Minibinder design against a DUF3168 domain-containing protein from Rhodoplanes roseus

Target sequence: MAAKSRSRSRKRSNRPMSDGLAVQLQTAVVARLRAAPAVVALCPADQIVDRSSRPETDVLVVVGEDQIVREDVTLADNYMHAFITLHLWHKAEDLRLVKNLADAVRSALRSGVTIGGGEVSQWRFQGSRFLRDPGGEYAHAVVTFESLIAEAVS

Starting binder, 69 residues: FDFDFPFDLDGTVEELERRLNEYEAAYPEVEEETADEDLSEEEKQEIYLEWVEALNNAQIALILARRRQ

A model of the two together, with the target as the first chain:
């Protein structure tokens, strides 16, 4: 299990809860997709990754860094919005295959994921954007989900 | 062409809808810029991904702005 390079506490201006929750959410999404037969049939599990990537294989799923925003003053201090963005890449002349992969990903994540550091709720699919790499080699999909995370109080 | 769009940019729904539409319409400019033969494949990919990031950030900012209305 890879350790982060700097685990020092960044308390004052940065909320430490979001650092732990963001990584937990990203990890849970990767694990869910790697375990989903419909996804793995289209994208091998070892091509479902959580780090920035350059597509060098025929197919790649990147679970990007999630973006967490503390809820407004209308909720308890332990609630946060999370936006999870996935990048799907398929080397193909049209968008059909990457659209099939996006459908499989959306289905695998339909009900969201579970994390140990908080309760994930109000999980919803926000949308997909289908693009093509300017070089024309890769079809590209950007798939976004949103959820609320209630941080565990202990 | 400026692809730098901060994730938490404040703005009205109207301003953010305009910015999003503007970035969405800019793909042909991205395509033209990345057609430069002097650019490496890595440089072309960086330009493209900066544009994609700006689109995604604008979309997230718009979602947040609509929630505040």
């Amino acid at each position: 299990m890879a350790a982060k390079s700097r685990s020092r506490s960044r308390k004052r201006s940065n909320r430490p809860m979001s650092d732990g929750l963001a990584v937990q959410l990203q990890t849970a999404v990767v694990a869910r997709l790697r375990a989903a037969p419909a996804v793995v049939a289209l994208c091998p599990a070892d091509q479902i990754v959580d780090r920035s990537s350059r597509p060098e294989t025929d197919v790649l799923v990147v679970v990007g860094e999630d973006q967490i925003v503390r809820e407004d003053v209308t909720l308890a201090d332990n609630y946060m919005h999370a936006f999870i963005t996935l990048h799907l890449w398929h080397k193909a002349e049209d968008l059909r295959l990457v659209k099939n992969l996006a459908d499989a990903v959306r289905s695998a994540l339909r009900s969201g994921v579970t994390i140990g550091g908080g309760e994930v709720s109000q999980w919803r699919f926000q949308g997909s954007r289908f693009l093509r790499d300017p070089g024309g080699e890769y079809a590209h999909a950007v798939v976004t989900f949103e959820s609320l995370i209630a941080e565990a109080v202990s | 062409f400026d692809f730098d769009f901060p994730f938490d940019l404040d703005g009205t729904v109207e301003e953010l809808e305009r910015r999003l539409n503007e970035y969405e319409a800019a793909y042909p400019e991205v395509e033209e810029e990345t057609a430069d033969e002097d650019l490496s494949e890595e440089e072309k990919q960086e330009i493209y991904l900066e544009w994609v990031e700006a689109l995604n950030n604008a979309q997230i900012a718009l979602i947040l702005a609509r929630r505040r209305q």

The site was a face of the target's strands, including Phe83, Trp89, Arg129 and His140, together with the loops around Arg54 and Pro134. The binder met it mainly through helix 2, with further contacts from helix 1 and an N-terminal loop. All structures and binding effects here were computed, not measured. Every edit was to the binder, and each mutant was compared with the parent, the best design at that point.

Tyr48His with Gln59Val, both in helix 2, was predicted to be deleterious. Tyr48 had lain among target Trp89, Leu131, Asp133, Pro134 and His140, hydrogen bonding to His140. The smaller histidine bonded to Asp133 instead and lost Trp89 and His140, while Val59 could not keep the glutamine's hydrogen bond to target Arg129. Either loss could have mattered.

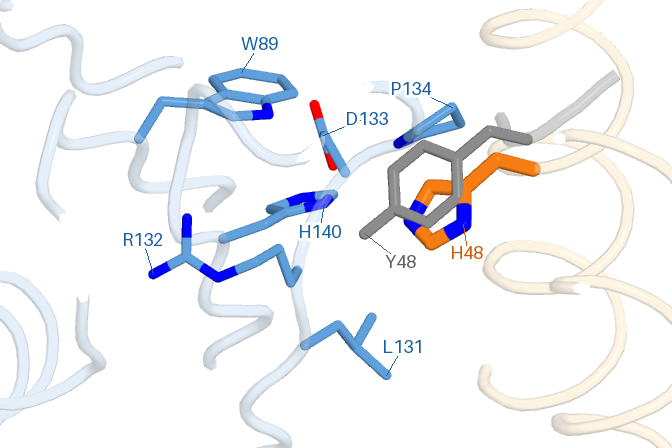
Tyr48His near target Trp89, Asp133 and His140, with the old side chain gray, the new one orange and target residues blue. The close-ups each come from a single predicted structure, whose polar contacts are dashed; some don't hold up in repeat predictions, and the text doesn't count them.

Ile60His, in helix 2, was predicted to be neutral. Histidine kept the contact with target Phe83 and added a hydrogen bond to target Gln67, but binder Asn56 lost its bond to target Thr85, perhaps cancelling the gain.

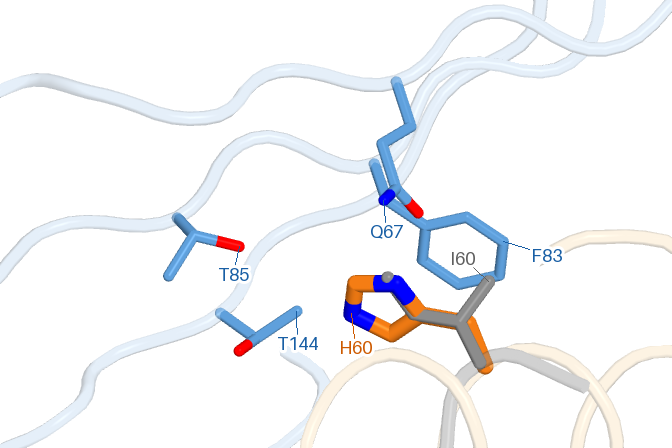
Ile60His with target Gln67, Phe83 and Thr85.

Trp51Tyr was expected to make little difference. The tryptophan, in helix 2, had rested against target Leu131, whereas tyrosine found no steady partner. That contact therefore seemed dispensable.

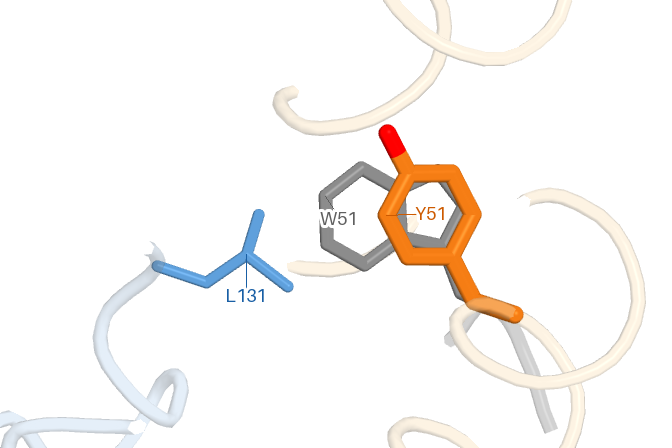
Trp51Tyr beside target Leu131.

Together, Glu42Gln and Tyr48Lys were expected to hurt. Position 42, in helix 2, went from no steady contact to grazing target Arg54. Lys48 formed a salt bridge with target Asp133 and still hydrogen bonded to His140, but no longer packed against Trp89 or His140. Binder Tyr27 also lost its bond to the target's Arg132 backbone. The charge pair may have been a poor substitute for a broad ring.

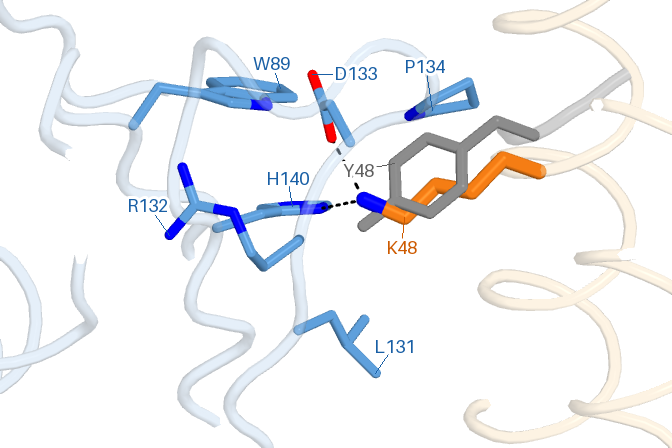
Tyr48Lys among target Trp89, Asp133, Pro134 and His140.

The pair Glu42Asp and Ile63Val was predicted to be neutral. Asp42 only brushed target Arg54. Further along helix 2, valine met target Phe83 and Gln126 as isoleucine had, suggesting that the smaller branched side chain sufficed.

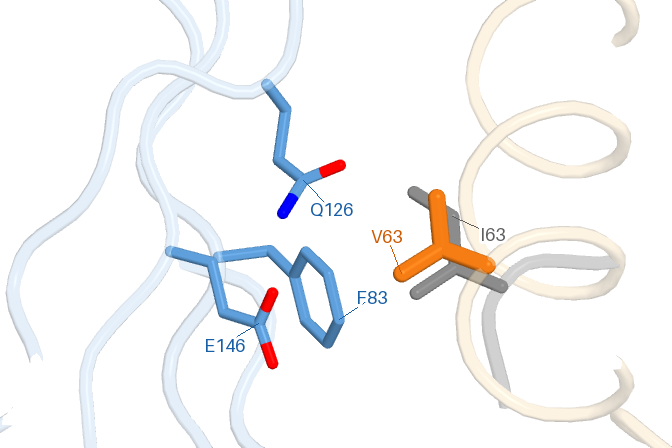
Ile63Val with target Phe83 and Gln126.

Ile60Leu was expected neither to help nor to hurt. Leucine, equally large and hydrophobic, stayed against target Phe83, which binder Phe7 now also reached. The exact branching appeared unimportant.

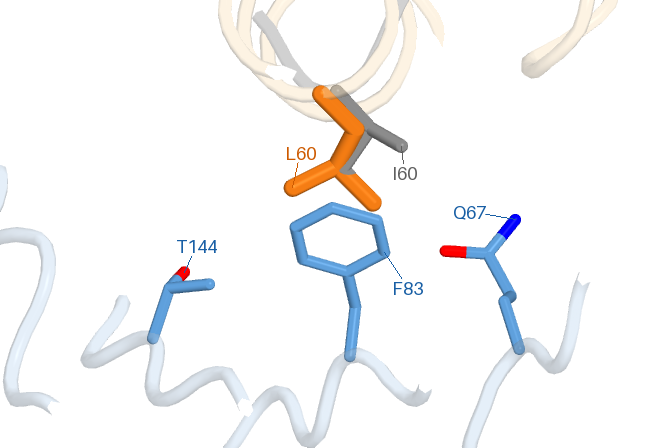
Ile60Leu next to target Gln67 and Phe83.

For Arg67Leu, near the end of helix 2, the prediction was neutral. The arginine had paired with target Glu146 but sat close to the like charge of target Arg124. Leucine gave up both and leaned on target His81, so attraction and repulsion may have been removed in similar measure.

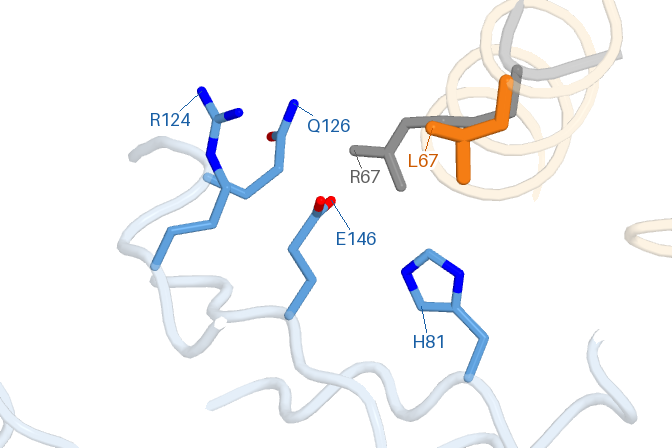
Arg67Leu with target His81, Arg124 and Glu146.

Glu24Arg, a charge reversal in helix 1, was predicted to be neutral. The glutamate's salt bridge to target Arg129 disappeared and the arginine made no lasting contact, implying that this bridge contributed little.

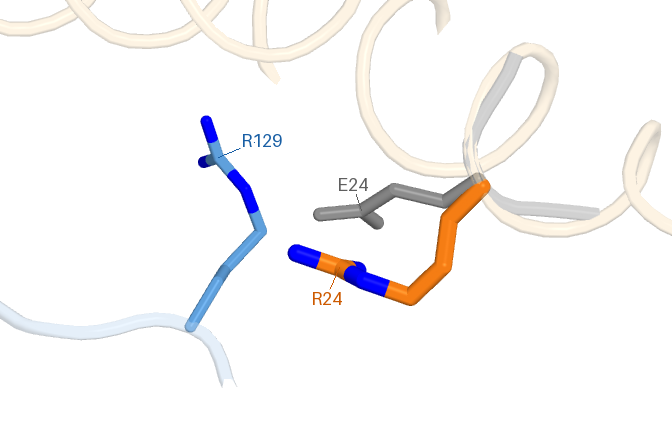
Glu24Arg near target Arg129.

Thr34Leu combined with Leu55Gln was predicted to be deleterious. In helix 1, Leu34 kept threonine's contact with target Pro134. In helix 2, Gln55 lay against target Arg129 as leucine had and added a hydrogen bond. However, binder Glu24 and Gln59 lost their polar links to Arg129, and binder Tyr27 lost its backbone bond. Disturbance of this network was a plausible cause, though neither edit was tested alone.

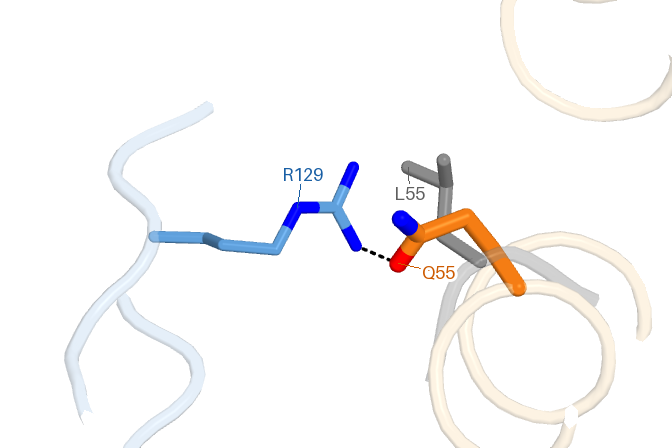
Leu55Gln beside target Arg129.

Glu24Lys with Thr34Arg was expected to hurt. Lys24 lost the salt bridge to target Arg129 and scarcely reached it, while Arg34 stayed on target Pro134 and gained a bridge to Asp133. Since reversing the charge at 24 had been tolerated before, the contacts offered no clear explanation.

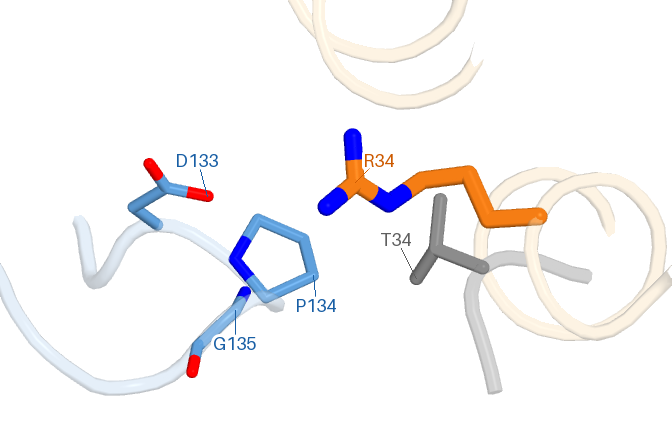
Thr34Arg with target Asp133, Pro134 and Gly135.

Val52Ala together with Ile60Val was predicted to be strongly deleterious. In the parent, these helix 2 residues had covered target His140 and Phe83, respectively. The mutant could not be placed reliably on the target, so its contacts were unknown. Shrinking both side chains may have removed too much hydrophobic surface, but their shares could not be separated.

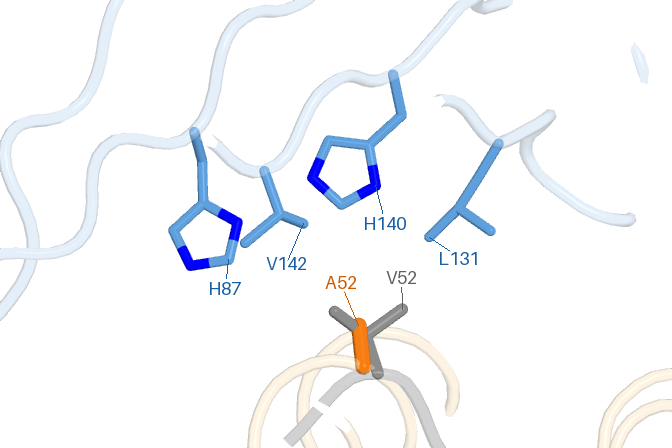
Val52Ala with target His87, Leu131, His140 and Val142.

On its own, Tyr48Leu was expected to hurt. Leucine retained target Asp133 and Pro134 but lost Trp89, Leu131 and His140, including the hydrogen bond. This isolated position 48 and, in line with the histidine and lysine mutants, suggested a need for tyrosine's large ring and reach.

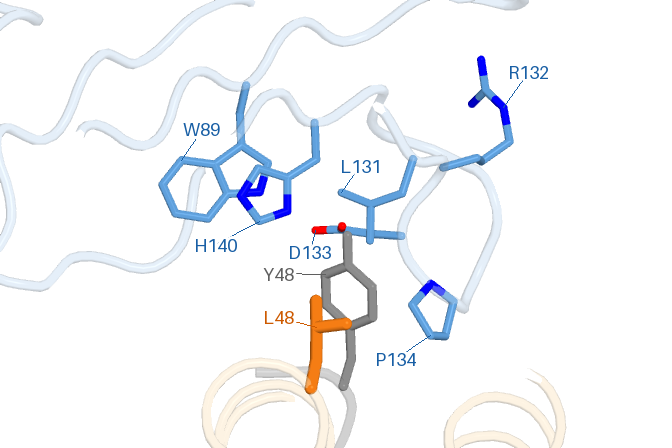
Tyr48Leu among target Trp89, Leu131, Pro134 and His140.

Thr34Met was predicted to be neutral. Methionine took over the contact with target Pro134, and binder Tyr27 joined it there. Like leucine and arginine, it fitted beside the proline without an evident advantage.

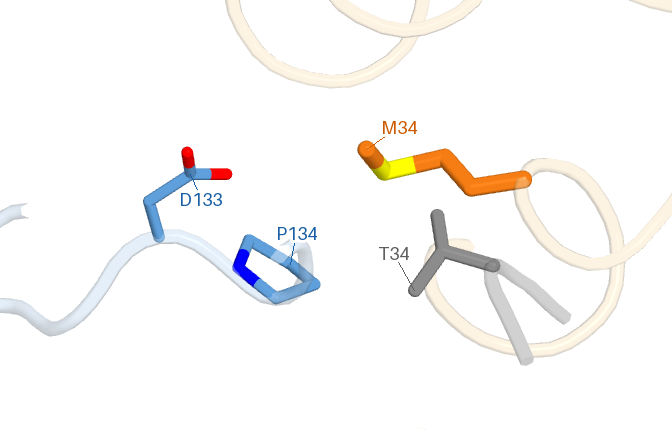
Thr34Met beside target Asp133 and Pro134.

Gln45His, in helix 2, was predicted to be beneficial. Glutamine had only skimmed target Pro55, Trp89 and Asp133, whereas histidine settled against Arg54 and Trp89. Its flat ring probably suited the planar groups of arginine and tryptophan better than a flexible glutamine did. This mutant became the parent.

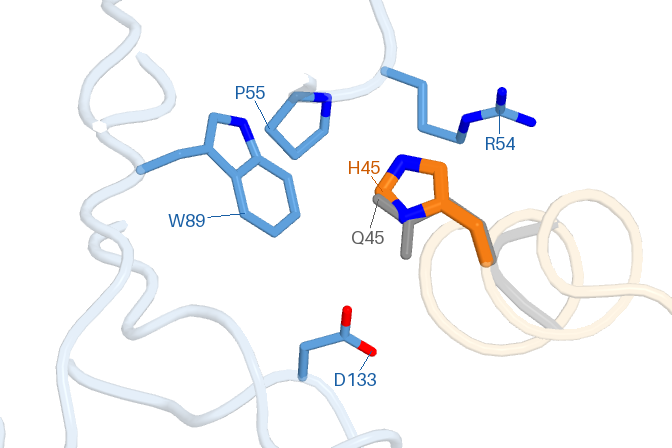
Gln45His, with the old binder laid onto the new pose, near target Arg54, Pro55, Trp89 and Asp133.

Pro6Gln was expected to leave binding unchanged. Neither residue at this position in the N-terminal loop held a steady contact with the target.

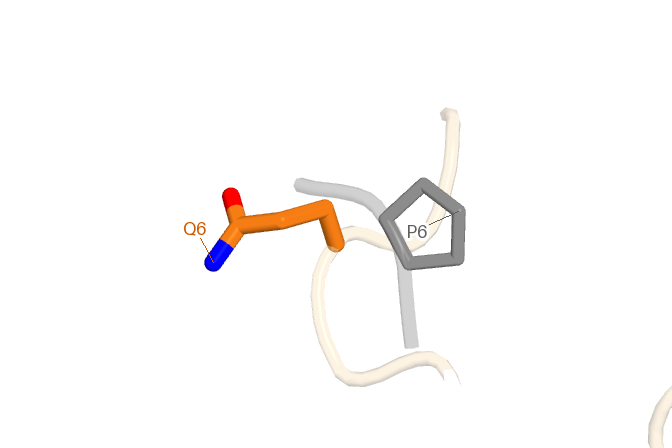
Pro6Gln, with no target residue close enough to be drawn.

Leu9Ile with Glu50Arg was predicted to be neutral. Neither the loop position 9 nor the helix 2 position 50 engaged the target steadily before or after, which may explain why even a charge reversal had little effect.

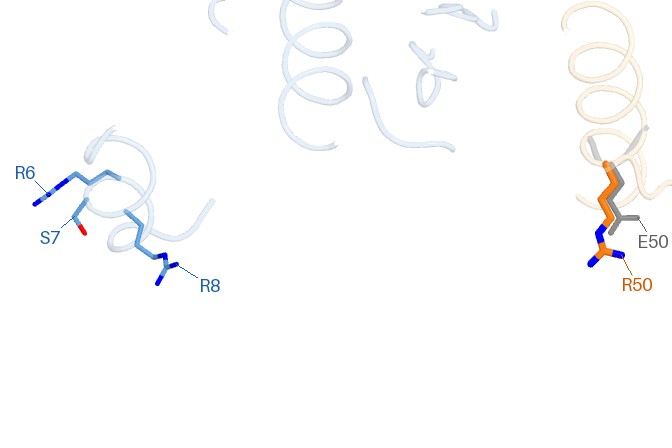
Glu50Arg with target Arg6, Ser7 and Arg8.

For Asn57His, in helix 2, the predicted effect was neutral. Histidine preserved the hydrogen bond to target Gln67 and also packed against it. The binder shifted, though, and its Leu64 left target His81, possibly offsetting the added contact.

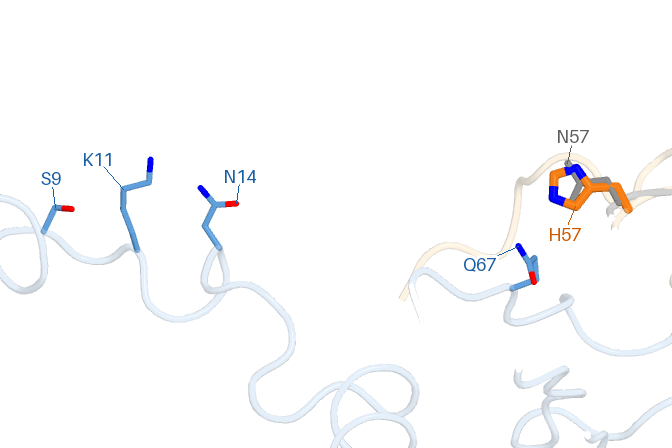
Asn57His with target Ser9, Lys11, Asn14 and Gln67.

Leu49Met with Gln59Asp was expected to help. In helix 2, the longer methionine kept leucine's contact with target Trp89 and extended to His87. Gln59 had only grazed target Arg129 in this parent, whereas the negatively charged aspartate formed a salt bridge with it. Binder Leu64 lost its contact with target His81. Both new interactions were plausible contributors, and both edits were carried forward.

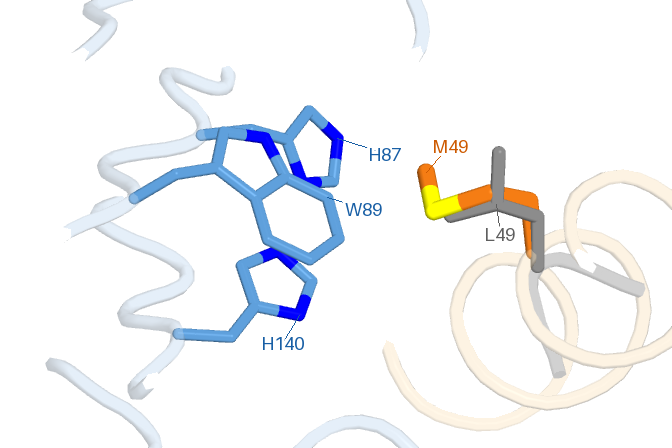
Leu49Met with target His87, Trp89 and His140.

The best design overall carried Gln45His, Leu49Met and Gln59Asp. It had a confidently modelled interface and was predicted to be a large improvement on the start.

Final binder: FDFDFPFDLDGTVEELERRLNEYEAAYPEVEEETADEDLSEEEKHEIYMEWVEALNNADIALILARRRQ

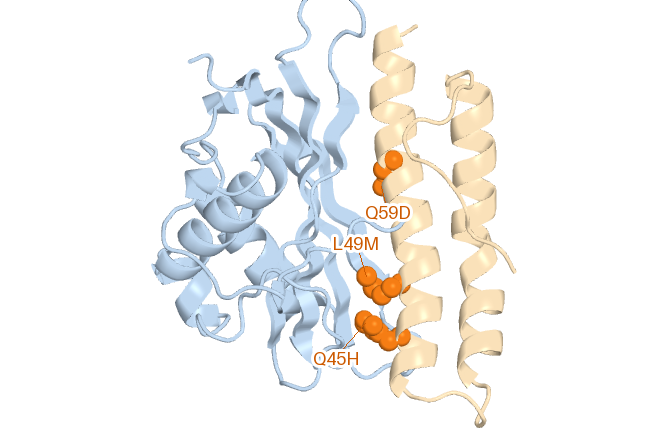
The final complex, with the target pale blue, the binder pale orange and side chains that differ from the start as orange spheres.

The predictions favored a binder whose helix 2 covered the target's aromatic residues. The clearest preferences were for tyrosine at binder position 48, spanning target Trp89, Pro134 and His140, and histidine at 45, against target Arg54 and Trp89. Methionine at 49, reaching target His87, and aspartate at 59, facing target Arg129, were favored as a pair. Hydrophobic residues at 52, 55, 60 and 63 completed the contact along the strands, with leucine or histidine tolerated at 60 and valine at 63.

The changes to avoid were replacing Tyr48 with leucine, histidine or lysine (the latter two tested only in pairs), shrinking 52 and 60 together, and the combinations Thr34Leu with Leu55Gln and Glu24Lys with Thr34Arg. The edits tried at binder positions 6, 9, 50, 51, 57 and 67 mattered little, and an extra hydrogen bond or salt bridge did not by itself ensure better predicted binding.